Researcher: The target is a YCII-related domain-containing protein from Bacteria.
Target sequence: MAKAIKVSDLYSQPPGEFYLLYNLTMIIVLDRKITPEEFENAKEVYPDYIKTVVDTEKSVMAVGGEFHIDCEEALISQGSKLENLYGGGYRVSTKEVEYIAMSNFKPVLNKITYEVMDHEIRKKIYSLTKEYLEI
Starting antibody Fv, HC (VH) then LC (VL), each numbered straight through from 1: VH: QVKLQQSGAEFVKAGASVKLSCKTSGYIYPDFYVHWVKQSPGQGLEWIGEIDIIAEVTNYNQKFKGKATLTVDKSSSTAYMHLNSLTSEDSAVYYCTSMLGKYNSWGQGTTVTVSS VL: DIELTQSPLSLPVSLGDQASISCTSSQSFVSSNGKTRLHWYLQKPGQSPKLLIYTVSNRASGVPDRFSGSGSGTDFTLKISRVEAADLGIYFCSQYHKGLVTFGGGTKLEIK

Predicted starting complex, target first:
Amino acid sequence: MAKAIKVSDLYSQPPGEFYLLYNLTMIIVLDRKITPEEFENAKEVYPDYIKTVVDTEKSVMAVGGEFHIDCEEALISQGSKLENLYGGGYRVSTKEVEYIAMSNFKPVLNKITYEVMDHEIRKKIYSLTKEYLEI
Amino acid sequence: QVKLQQSGAEFVKAGASVKLSCKTSGYIYPDFYVHWVKQSPGQGLEWIGEIDIIAEVTNYNQKFKGKATLTVDKSSSTAYMHLNSLTSEDSAVYYCTSMLGKYNSWGQGTTVTVSS
Amino acid sequence: DIELTQSPLSLPVSLGDQASISCTSSQSFVSSNGKTRLHWYLQKPGQSPKLLIYTVSNRASGVPDRFSGSGSGTDFTLKISRVEAADLGIYFCSQYHKGLVTFGGGTKLEIK
């Protein structure tokens, strides 16, 4: 699981590992509005697009990184259940919420589309994404 | 199991444009990106860019910005690459590929030949 | 951007030899899930590249165990313990980090 690491937290590590930690991409787990610094970190891979995964039961979300599956794993590591997780995105320039991700296809859970189709789930995704990511 | 089927060879005059296609099939989980790679005769591989076939998010090699435009038709799972203002330096084999770890697969390549 | 430098550019061998190919990156790269996405491919004449090793050291399906990958930080190695005729061709390393890809310049494995 990717995590932001301060330089002071790296002091006790070997030089090679210290260098590697500076090159980590960050996934940020939110239960509140994102800070401006966190927002810039979430855009490291795609400047105009932030990958999102929302837990509709716990009202938390993971954002950023290269793949939706990494955001899913971050939430699962913090106690989220796979059945409550929905992938999407946020378009920075237009402030639009998107409800589509390859990771939404989970046939074992009877989820057979890439786009989230349930209207109530889409409303939860929209409200959480706007609340947490729009700055 | 990912399969990438590319469009046929292109024989075009300098100054023209061409649009290459890459039809994808097979289940991919997690995210799926189609990458485009150029190989000139007797040369190595140059990465052109990538597109997420579902989210339609792109990244480009800076050298190809303005030359290549990547698009997708989600309903047919087909990625496209448009190359504009062709010159003889654009004559090459162009591959599409999934590239990501054990799910890697390559298309068969599309040869583009640019004549004066 | 991350640059990959392969060496040697040409590696003449006799069948049965051990071969070693180096790929060095301009900086380390670790993705958000902790993996170093450094891959190795073999391209035979007239064919598309085919994956040999993914994520530094994992052999792709169907790749014989005489192929091995290793490395960390910025230095990566592909080894072939006993070269066969089917192994001849051009070897490329690649990296994927932050949505960007680079390839090494290639190493041609050929008969002396």
């Amino acid at each position: 699981m990717a995590k932001a690491i301060k330089v002071s937290d790296l002091y006790s590590q070997p030089p090679g590992e210290f260098y590697l930690l500076y090159n980590l991409t960050m996934i940020i787990v939110l239960d509140r509005k994102i800070t401006p610094e966190e927002f810039e970190n979430a855009k490291e891979v795609y400047p105009d697009y932030i990958k999102t995964v929302v837990d509709t039961e716990k009202s938390v979300m993971a954002v950023g990184g290269e793949f939706h599956i990494d955001c899913e794993e971050a939430l699962i590591s913090q106690g989220s259940k796979l059945e409550n997780l929905y992938g999407g995105g946020y378009r920075v320039s237009t402030k639009e919420v998107e409800y589509i991700a390859m990771s939404n296809f989970k046939p074992v859970l009877n989820k057979i589309t890439y786009e989230v189709m349930d209207h109530e789930i889409r409303k939860k995704i929209y409200s959480l994404t706007k609340e947490y990511l729009e700055i | 199991q990912v399969k990438l089927q590319q469009s046929g060879a292109e024989f075009v005059k300098a100054g023209a444009s061409v649009k290459l296609s890459c039809k994808t099939s097979g289940y991919i989980y997690p995210d799926f990106y189609v990458h485009w790679v150029k190989q000139s005769p007797g040369q190595g591989l140059e990465w052109i860019g990538e597109i997420d076939i579902i989210a339609e998010v792109t990244n480009y090699n800076q050298k190809f910005k303005g030359k290549a435009t990547l698009t997708v038709d989600k309903s047919s799972s087909t990625a496209y690459m448009h190359l504009n203002s062709l010159t003889s330096e654009d004559s090459a084999v162009y591959y599409c590929t999934s590239m990501l770890g054990k799910y890697n697969s390559w298309g068969q390549g599309t040869t583009v030949t640019v004549s004066s | 951007d991350i640059e990959l430098t392969q060496s040697p550019l040409s590696l003449p061998v006799s069948l049965g030899d051990q071969a070693s190919i180096s790929c060095t990156s301009s900086q380390s790269f670790v993705s958000s899930n902790g993996k170093t996405r450094l891959h190795w491919y073999l391209q035979k004449p007239g064919q598309s590249p085919k994956l040999l090793i993914y994520t530094v050291s994992n052999r792709a399906s169907g790749v014989p165990d005489r192929f091995s990958g290793s490395g960390s930080g910025t230095d990566f190695t592909l080894k072939i313990s006993r070269v066969e005729a089917a192994d001849l061709g051009i070897y490329f390393c690649s990296q994927y980090h932050k949505g960007l890809v680079t390839f090494g310049g290639g190493t041609k494995l050929e008969i002396k």

Modeller: Every structure and every effect discussed here is computed; none has been tested in an experiment.

Researcher: The first variant is HC V57R + LC V30L. In CDR-H2, V57 packs against the target's Y46 and Y49; in CDR-L1, V30 rests on its L24. If these edits were the only difference from the starting design, would predicted binding remain the same?

Modeller: No, it is predicted to decrease, so the starting design stays the best so far. R57 bonds to target Y49 and pairs with E98, but it also sits near R91, another positive charge. L30 has no steady contact, and the whole pose changes. Repulsion from R91 may contribute, though the pair can't be separated.

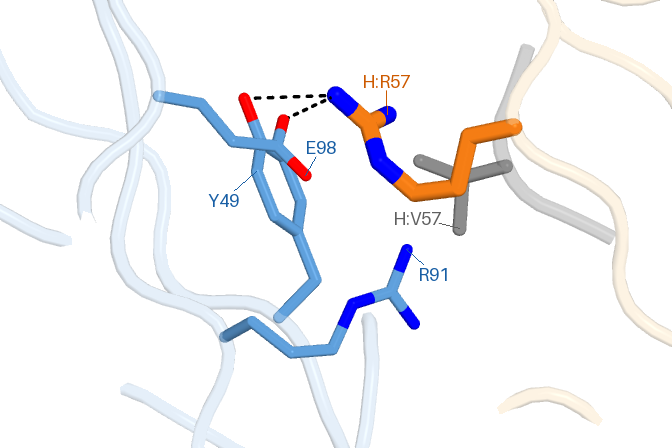
Close-up of HC V57R with target residues Y49, R91 and E98 in blue, the old side chain in gray and the new one in orange; the old binder is laid onto the new pose. Dashes in these pictures mark polar contacts in a single prediction; the text counts only contacts that most of the models share.

Researcher: Next is HC Y29L + LC S31G. Y29, in CDR-H1, packs on target I69 and S103 and hydrogen-bonds to E72. S31, in CDR-L1, only grazes L24 and E66. How is the predicted favourability of binding affected?

Modeller: It goes up, and both edits are carried forward. L29 gives up the bond to E72 and packs on target M102 instead, while G31 still makes only light contact. Nearby, LC S32 gains a side-chain hydrogen bond to the backbone of E66. A greasy leucine plausibly suits M102, but the gain belongs to the pair.

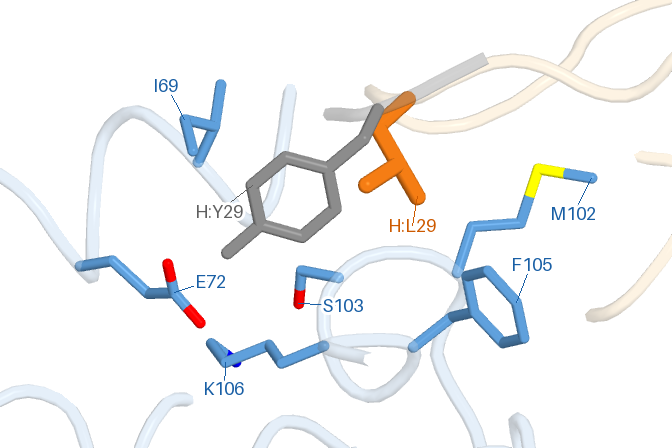
Close-up of HC Y29L near target residues I69, E72, M102, S103, F105 and K106.

Researcher: Now LC S32H + G34N, both in CDR-L1. S32 packs on target M26, I27 and G65, bonds to E66 through both its backbone and its side chain, and bonds to D70. G34 just brushes D9. Do these edits weaken or strengthen predicted binding?

Modeller: They weaken it, so the best design so far is unchanged. H32 keeps only packing on target D70, and N34 touches nothing steadily. The pose shifts too, and LC K98 loses its packing on M26. Histidine is probably too bulky for the place serine fills, though N34 may share the blame.

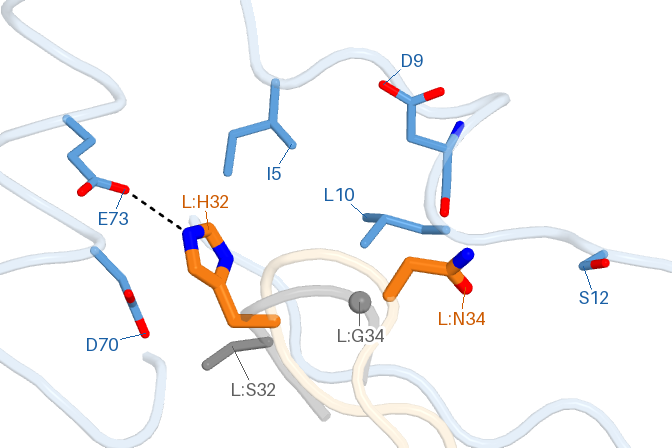
Close-up of LC S32H + G34N near target residues I5, D9, L10, S12, D70 and E73, with the old binder laid onto the new pose.

Researcher: Take HC V57L alone. V57 packs on target Y46 and Y49. Is this variant predicted to strengthen or weaken binding?

Modeller: It is predicted to weaken it, and V57 stays. L57 packs on the same two tyrosines, but contacts elsewhere disappear: HC Y27 with target M102, HC Y33 with the backbone of E66, and HC L100 with F67. The larger side chain may crowd its neighbours.

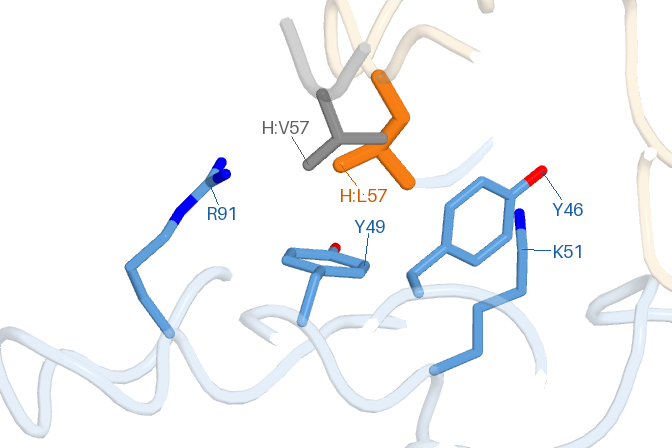
Close-up of HC V57L near target residues Y46, Y49, K51 and R91.

Researcher: Consider LC S32A + G99A. S32 has the packing and hydrogen bonds already described; G99, in CDR-L3, grazes target V45 and E66. If these were the only differences from the best design so far, would predicted binding remain the same?

Modeller: No, it would decrease by a large margin, so neither edit is kept. A32 barely meets target T25 and I27. A99 does gain packing on Y46 and a backbone hydrogen bond to E66, but the pose shifts and HC E50 loses its bond to Y46. Alanine has no hydroxyl to replace serine's side-chain bonds, a likely part of the cost.

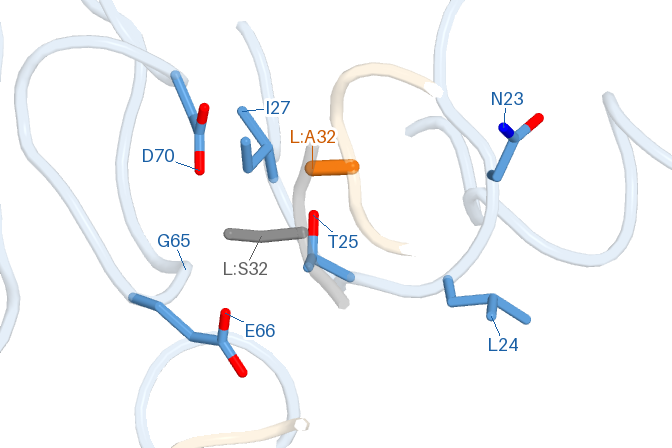
Close-up of LC S32A near target residues N23, L24, T25, I27, G65, E66 and D70.

Researcher: What about HC I28Y + LC Y96V? I28, in CDR-H1, lightly touches target M102; Y96, in CDR-L3, packs on E66 and F67. How is the predicted favourability of binding affected?

Modeller: It goes down, and the best design so far stands. Y28 gains packing on target F105, while V96 loses steady contact altogether. The pose shifts, costing LC S32 its packing on M26 and I27. Losing an aromatic ring beside F67 may matter, but the two edits come together.

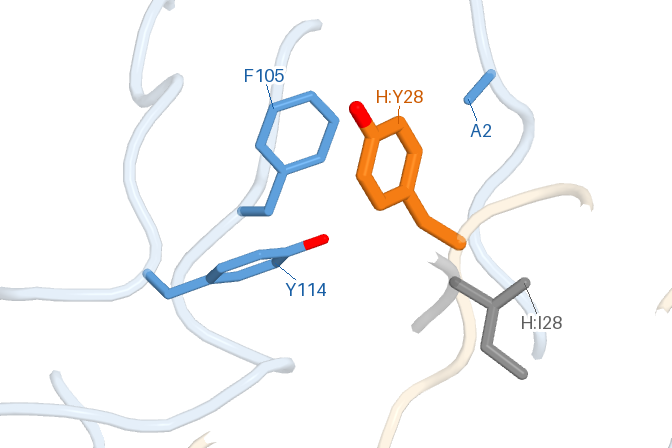
Close-up of HC I28Y near target residues A2, F105 and Y114.

Researcher: Then LC S32D + G99E, which puts an acid at each position. S32 bonds to target E66 and D70, and G99 lies lightly against V45 and E66. Does this pair weaken or strengthen predicted binding?

Modeller: It weakens it greatly, and the pair is dropped. The model settles on no reliable pose, so there are no new contacts to read. New negative charges close to target E66 and D70 would be expected to repel them.

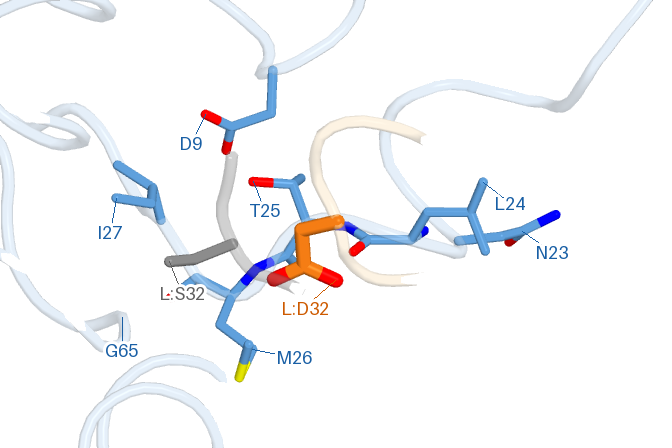
Close-up of LC S32D near target residues D9, N23, L24, T25, M26, I27 and G65, with the variant laid onto the earlier design's pose.

Researcher: HC E50D keeps the charge but shortens the side chain. E50, in CDR-H2, hydrogen-bonds to target Y46. Is the variant predicted to strengthen or weaken binding?

Modeller: It is predicted to weaken it, so E50 remains. D50 still bonds to target Y46, yet the pose shifts: HC Y33 loses its own bond to Y46, and LC S32 loses its packing on I27 and its backbone bond to E66. LC R37 gains packing on E66. The shorter acid may pull the chains into a poorer fit.

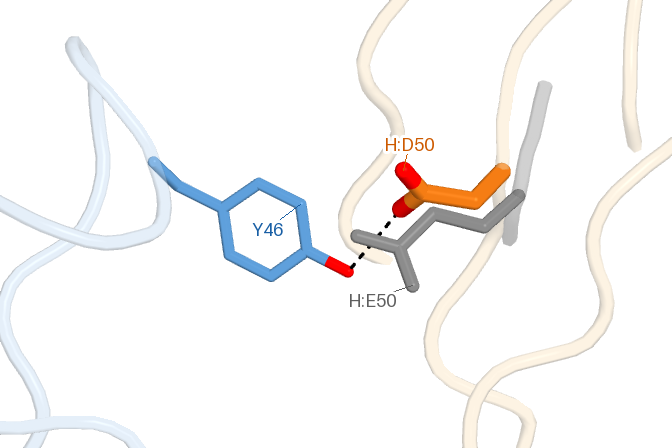
Close-up of HC E50D near target residue Y46.

Researcher: HC I53V trims one carbon in CDR-H2, where I53 only skims target M102. If that were the only difference from the best design so far, would predicted binding remain the same?

Modeller: Yes, about the same, and the edit is not carried forward. V53 skims M102 just as lightly, and the one listed loss is HC P30's packing on target I69. Two similar greasy side chains with so little contact should be nearly interchangeable.

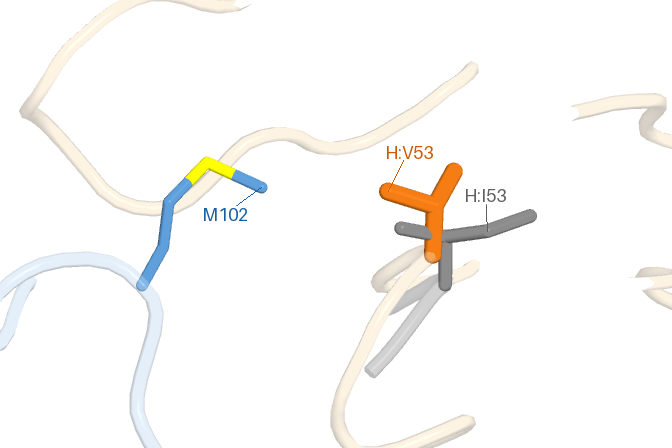
Close-up of HC I53V near target residue M102.

Researcher: LC K35F sits in CDR-L1, where K35 has no steady contact with the target. How is the predicted favourability of binding affected?

Modeller: It goes down sharply, and K35 stays. No dependable pose emerges for F35. Since K35 wasn't touching the target, the contacts don't explain the result.

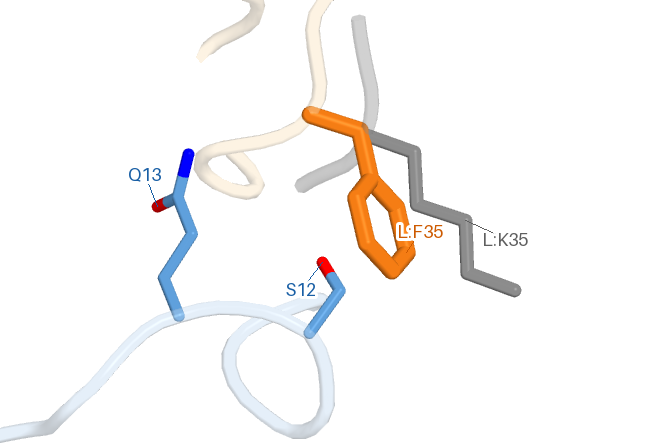
Close-up of LC K35F near target residues S12 and Q13, with the variant laid onto the earlier design's pose.

Researcher: Now LC V30L by itself, in CDR-L1. V30 packs on target L24. Does the edit weaken or strengthen predicted binding?

Modeller: It strengthens it, and L30 joins the best design so far. The new side chain lightly touches target A2, A4 and M26 in place of L24. Those contacts are too slight to account for the gain fully, though a larger greasy side chain suits such nonpolar surroundings.

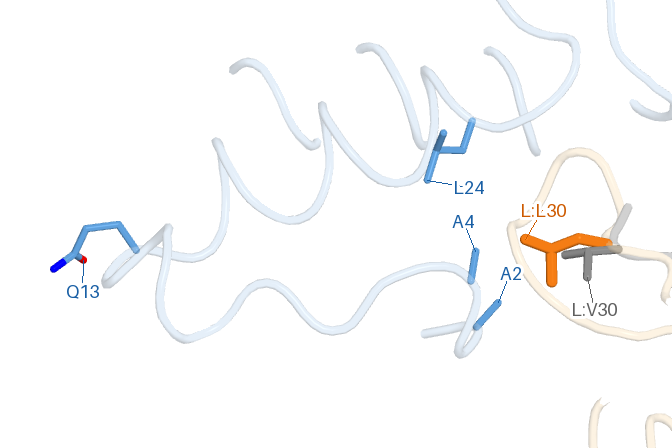
Close-up of LC V30L near target residues A2, A4, Q13 and L24.

Researcher: With L30 in place, HC V57L can be asked again. V57 still packs on target Y46 and Y49. Is the variant predicted to strengthen or weaken binding?

Modeller: It is predicted to weaken it here too, so V57 is retained. L57 again holds both tyrosines, but HC D31 and D52 lose their salt bridges with target K51, and HC Y33 loses its bond to the backbone of E66. Extra bulk disturbing the neighbours remains a reasonable inference.

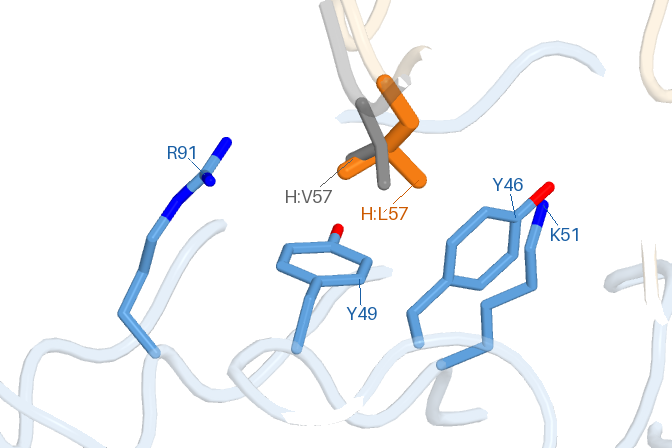
Close-up of HC V57L, in the design carrying LC L30, near target residues Y46, Y49, K51 and R91.

Researcher: Next, HC D52S + L100G. D52, in CDR-H2, forms a salt bridge with target K51; L100, in CDR-H3, packs on F67. If these were the only differences, would predicted binding remain the same?

Modeller: No, it would decrease by a wide margin, and both original residues stay. The model finds no trustworthy pose. Serine can't supply the charge that pairs with K51, and glycine has no side chain to cover F67; either loss could be responsible.

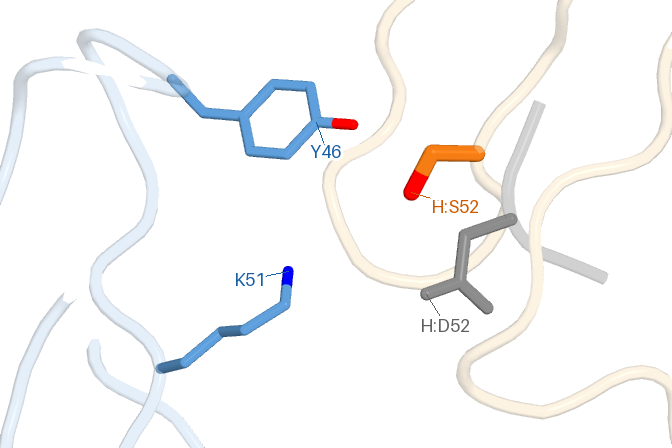
Close-up of HC D52S near target residues Y46 and K51.

Researcher: HC I54V + LC K98L comes next. In CDR-H2, I54 packs on target I100, M102 and Y114. In CDR-L3, K98 packs on M26 and E44, forms a salt bridge with E44 and makes a backbone hydrogen bond to E66. How is the predicted favourability of binding affected?

Modeller: It goes up, and both edits are carried forward. V54 keeps its contacts and adds A101. L98 loses the salt bridge but keeps the packing and the backbone bond. The pose shifts: HC P30 gains contacts with S103 and HC I28 with F105, while HC D31 loses its salt bridge with K51. Leucine may suit M26 better than lysine does, but the pair shares the credit.

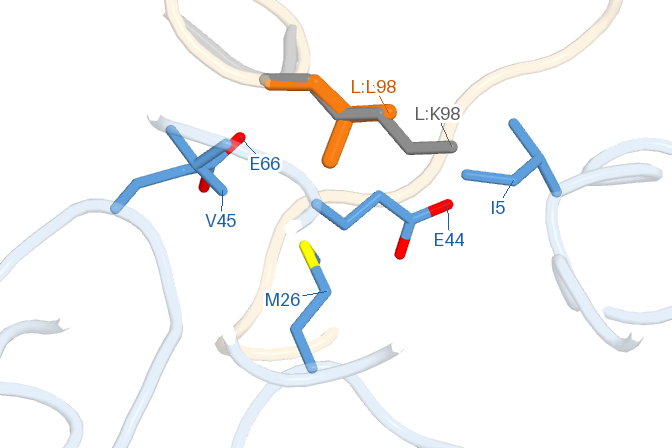
Close-up of LC K98L near target residues I5, M26, E44, V45 and E66, with the old binder laid onto the new pose.

Researcher: Try HC E56I + LC G34Y. E56, in CDR-H2, lightly touches target R91; G34, in CDR-L1, has no steady contact. Do these edits weaken or strengthen predicted binding?

Modeller: They weaken it severely, and neither is kept. I56 still grazes target R91, and Y34 gains packing on L24. However, the pose shifts, and HC P30 and K74 lose packing on S103 and I100. Replacing glycine with a bulky ring may force the loop to move, though the loss of E56's charge near R91 can't be ruled out.

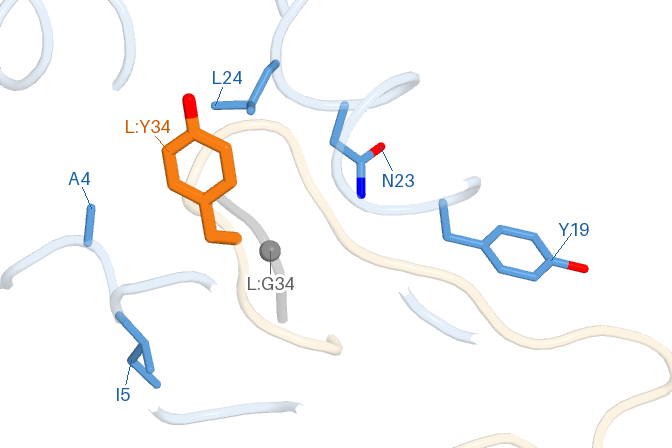
Close-up of LC G34Y near target residues A4, I5, Y19, N23 and L24.

Researcher: And HC Y33K, in CDR-H1? Y33 hydrogen-bonds to target Y46, K51 and the backbone of E66, and packs on Y46 and F67. Is the variant predicted to strengthen or weaken binding?

Modeller: It is predicted to weaken it, so Y33 stays. K33 keeps the bonds to Y46 and E66 and the packing on F67, but loses the packing on Y46 and the bond to K51. It now places a positive charge near K51, which probably repels it.

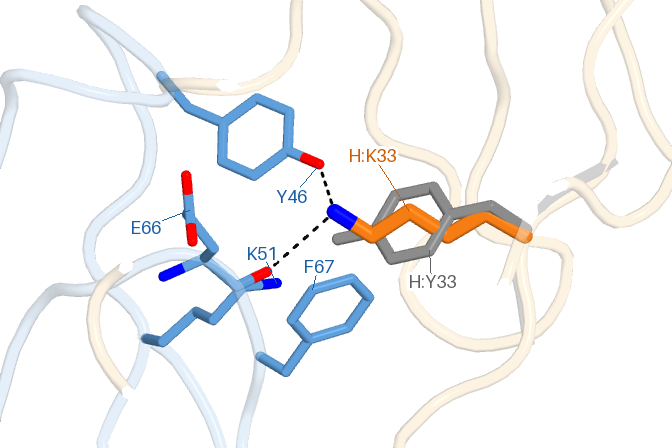
Close-up of HC Y33K near target residues Y46, K51, E66 and F67.

Researcher: Which design is the overall best, then?

Modeller: The one carrying HC Y29L + I54V and LC V30L + S31G + K98L. It is predicted to bind far better than the starting design.
Final design, HC then LC: VH: QVKLQQSGAEFVKAGASVKLSCKTSGYILPDFYVHWVKQSPGQGLEWIGEIDIVAEVTNYNQKFKGKATLTVDKSSSTAYMHLNSLTSEDSAVYYCTSMLGKYNSWGQGTTVTVSS VL: DIELTQSPLSLPVSLGDQASISCTSSQSFLGSNGKTRLHWYLQKPGQSPKLLIYTVSNRASGVPDRFSGSGSGTDFTLKISRVEAADLGIYFCSQYHLGLVTFGGGTKLEIK

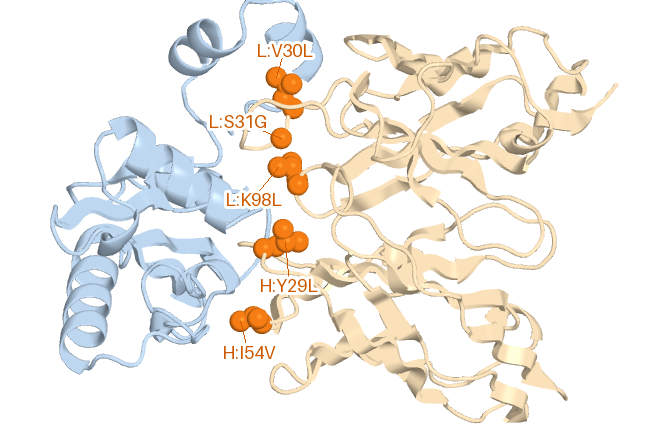
The whole final complex, target in pale blue and binder in pale orange, with the side chains that differ from the start shown as orange spheres.

Researcher: What does this target want from a binder?

Modeller: At the centre, the predictions favor a tyrosine at HC 33, reaching target Y46, K51, E66 and F67; lysine is worse there. They favor valine at HC 57 against Y46 and Y49, since leucine loses twice and arginine loses in a pair. Glutamate at HC 50 is preferred to aspartate.

An acid at HC 52 suits K51, and leucine at HC 100 covers F67, but those two are tested only together. HC 54 wants a modest greasy side chain against I100, A101, M102 and Y114, while HC 53 tolerates isoleucine or valine.

On the light chain, serine at 32 looks valuable for its small size and its hydrogen bonds to E66 and D70. Histidine, alanine and aspartate all do worse, though always alongside another edit. Leucine at 30 is favored on its own evidence; leucine at 98 and tyrosine at 96 rest on paired edits. Keep lysine at 35, and preferably glycine at 34 and 99.

Avoid extra positive charge near K51 and R91, new acids near E66 and D70, and added bulk where a small residue already fits.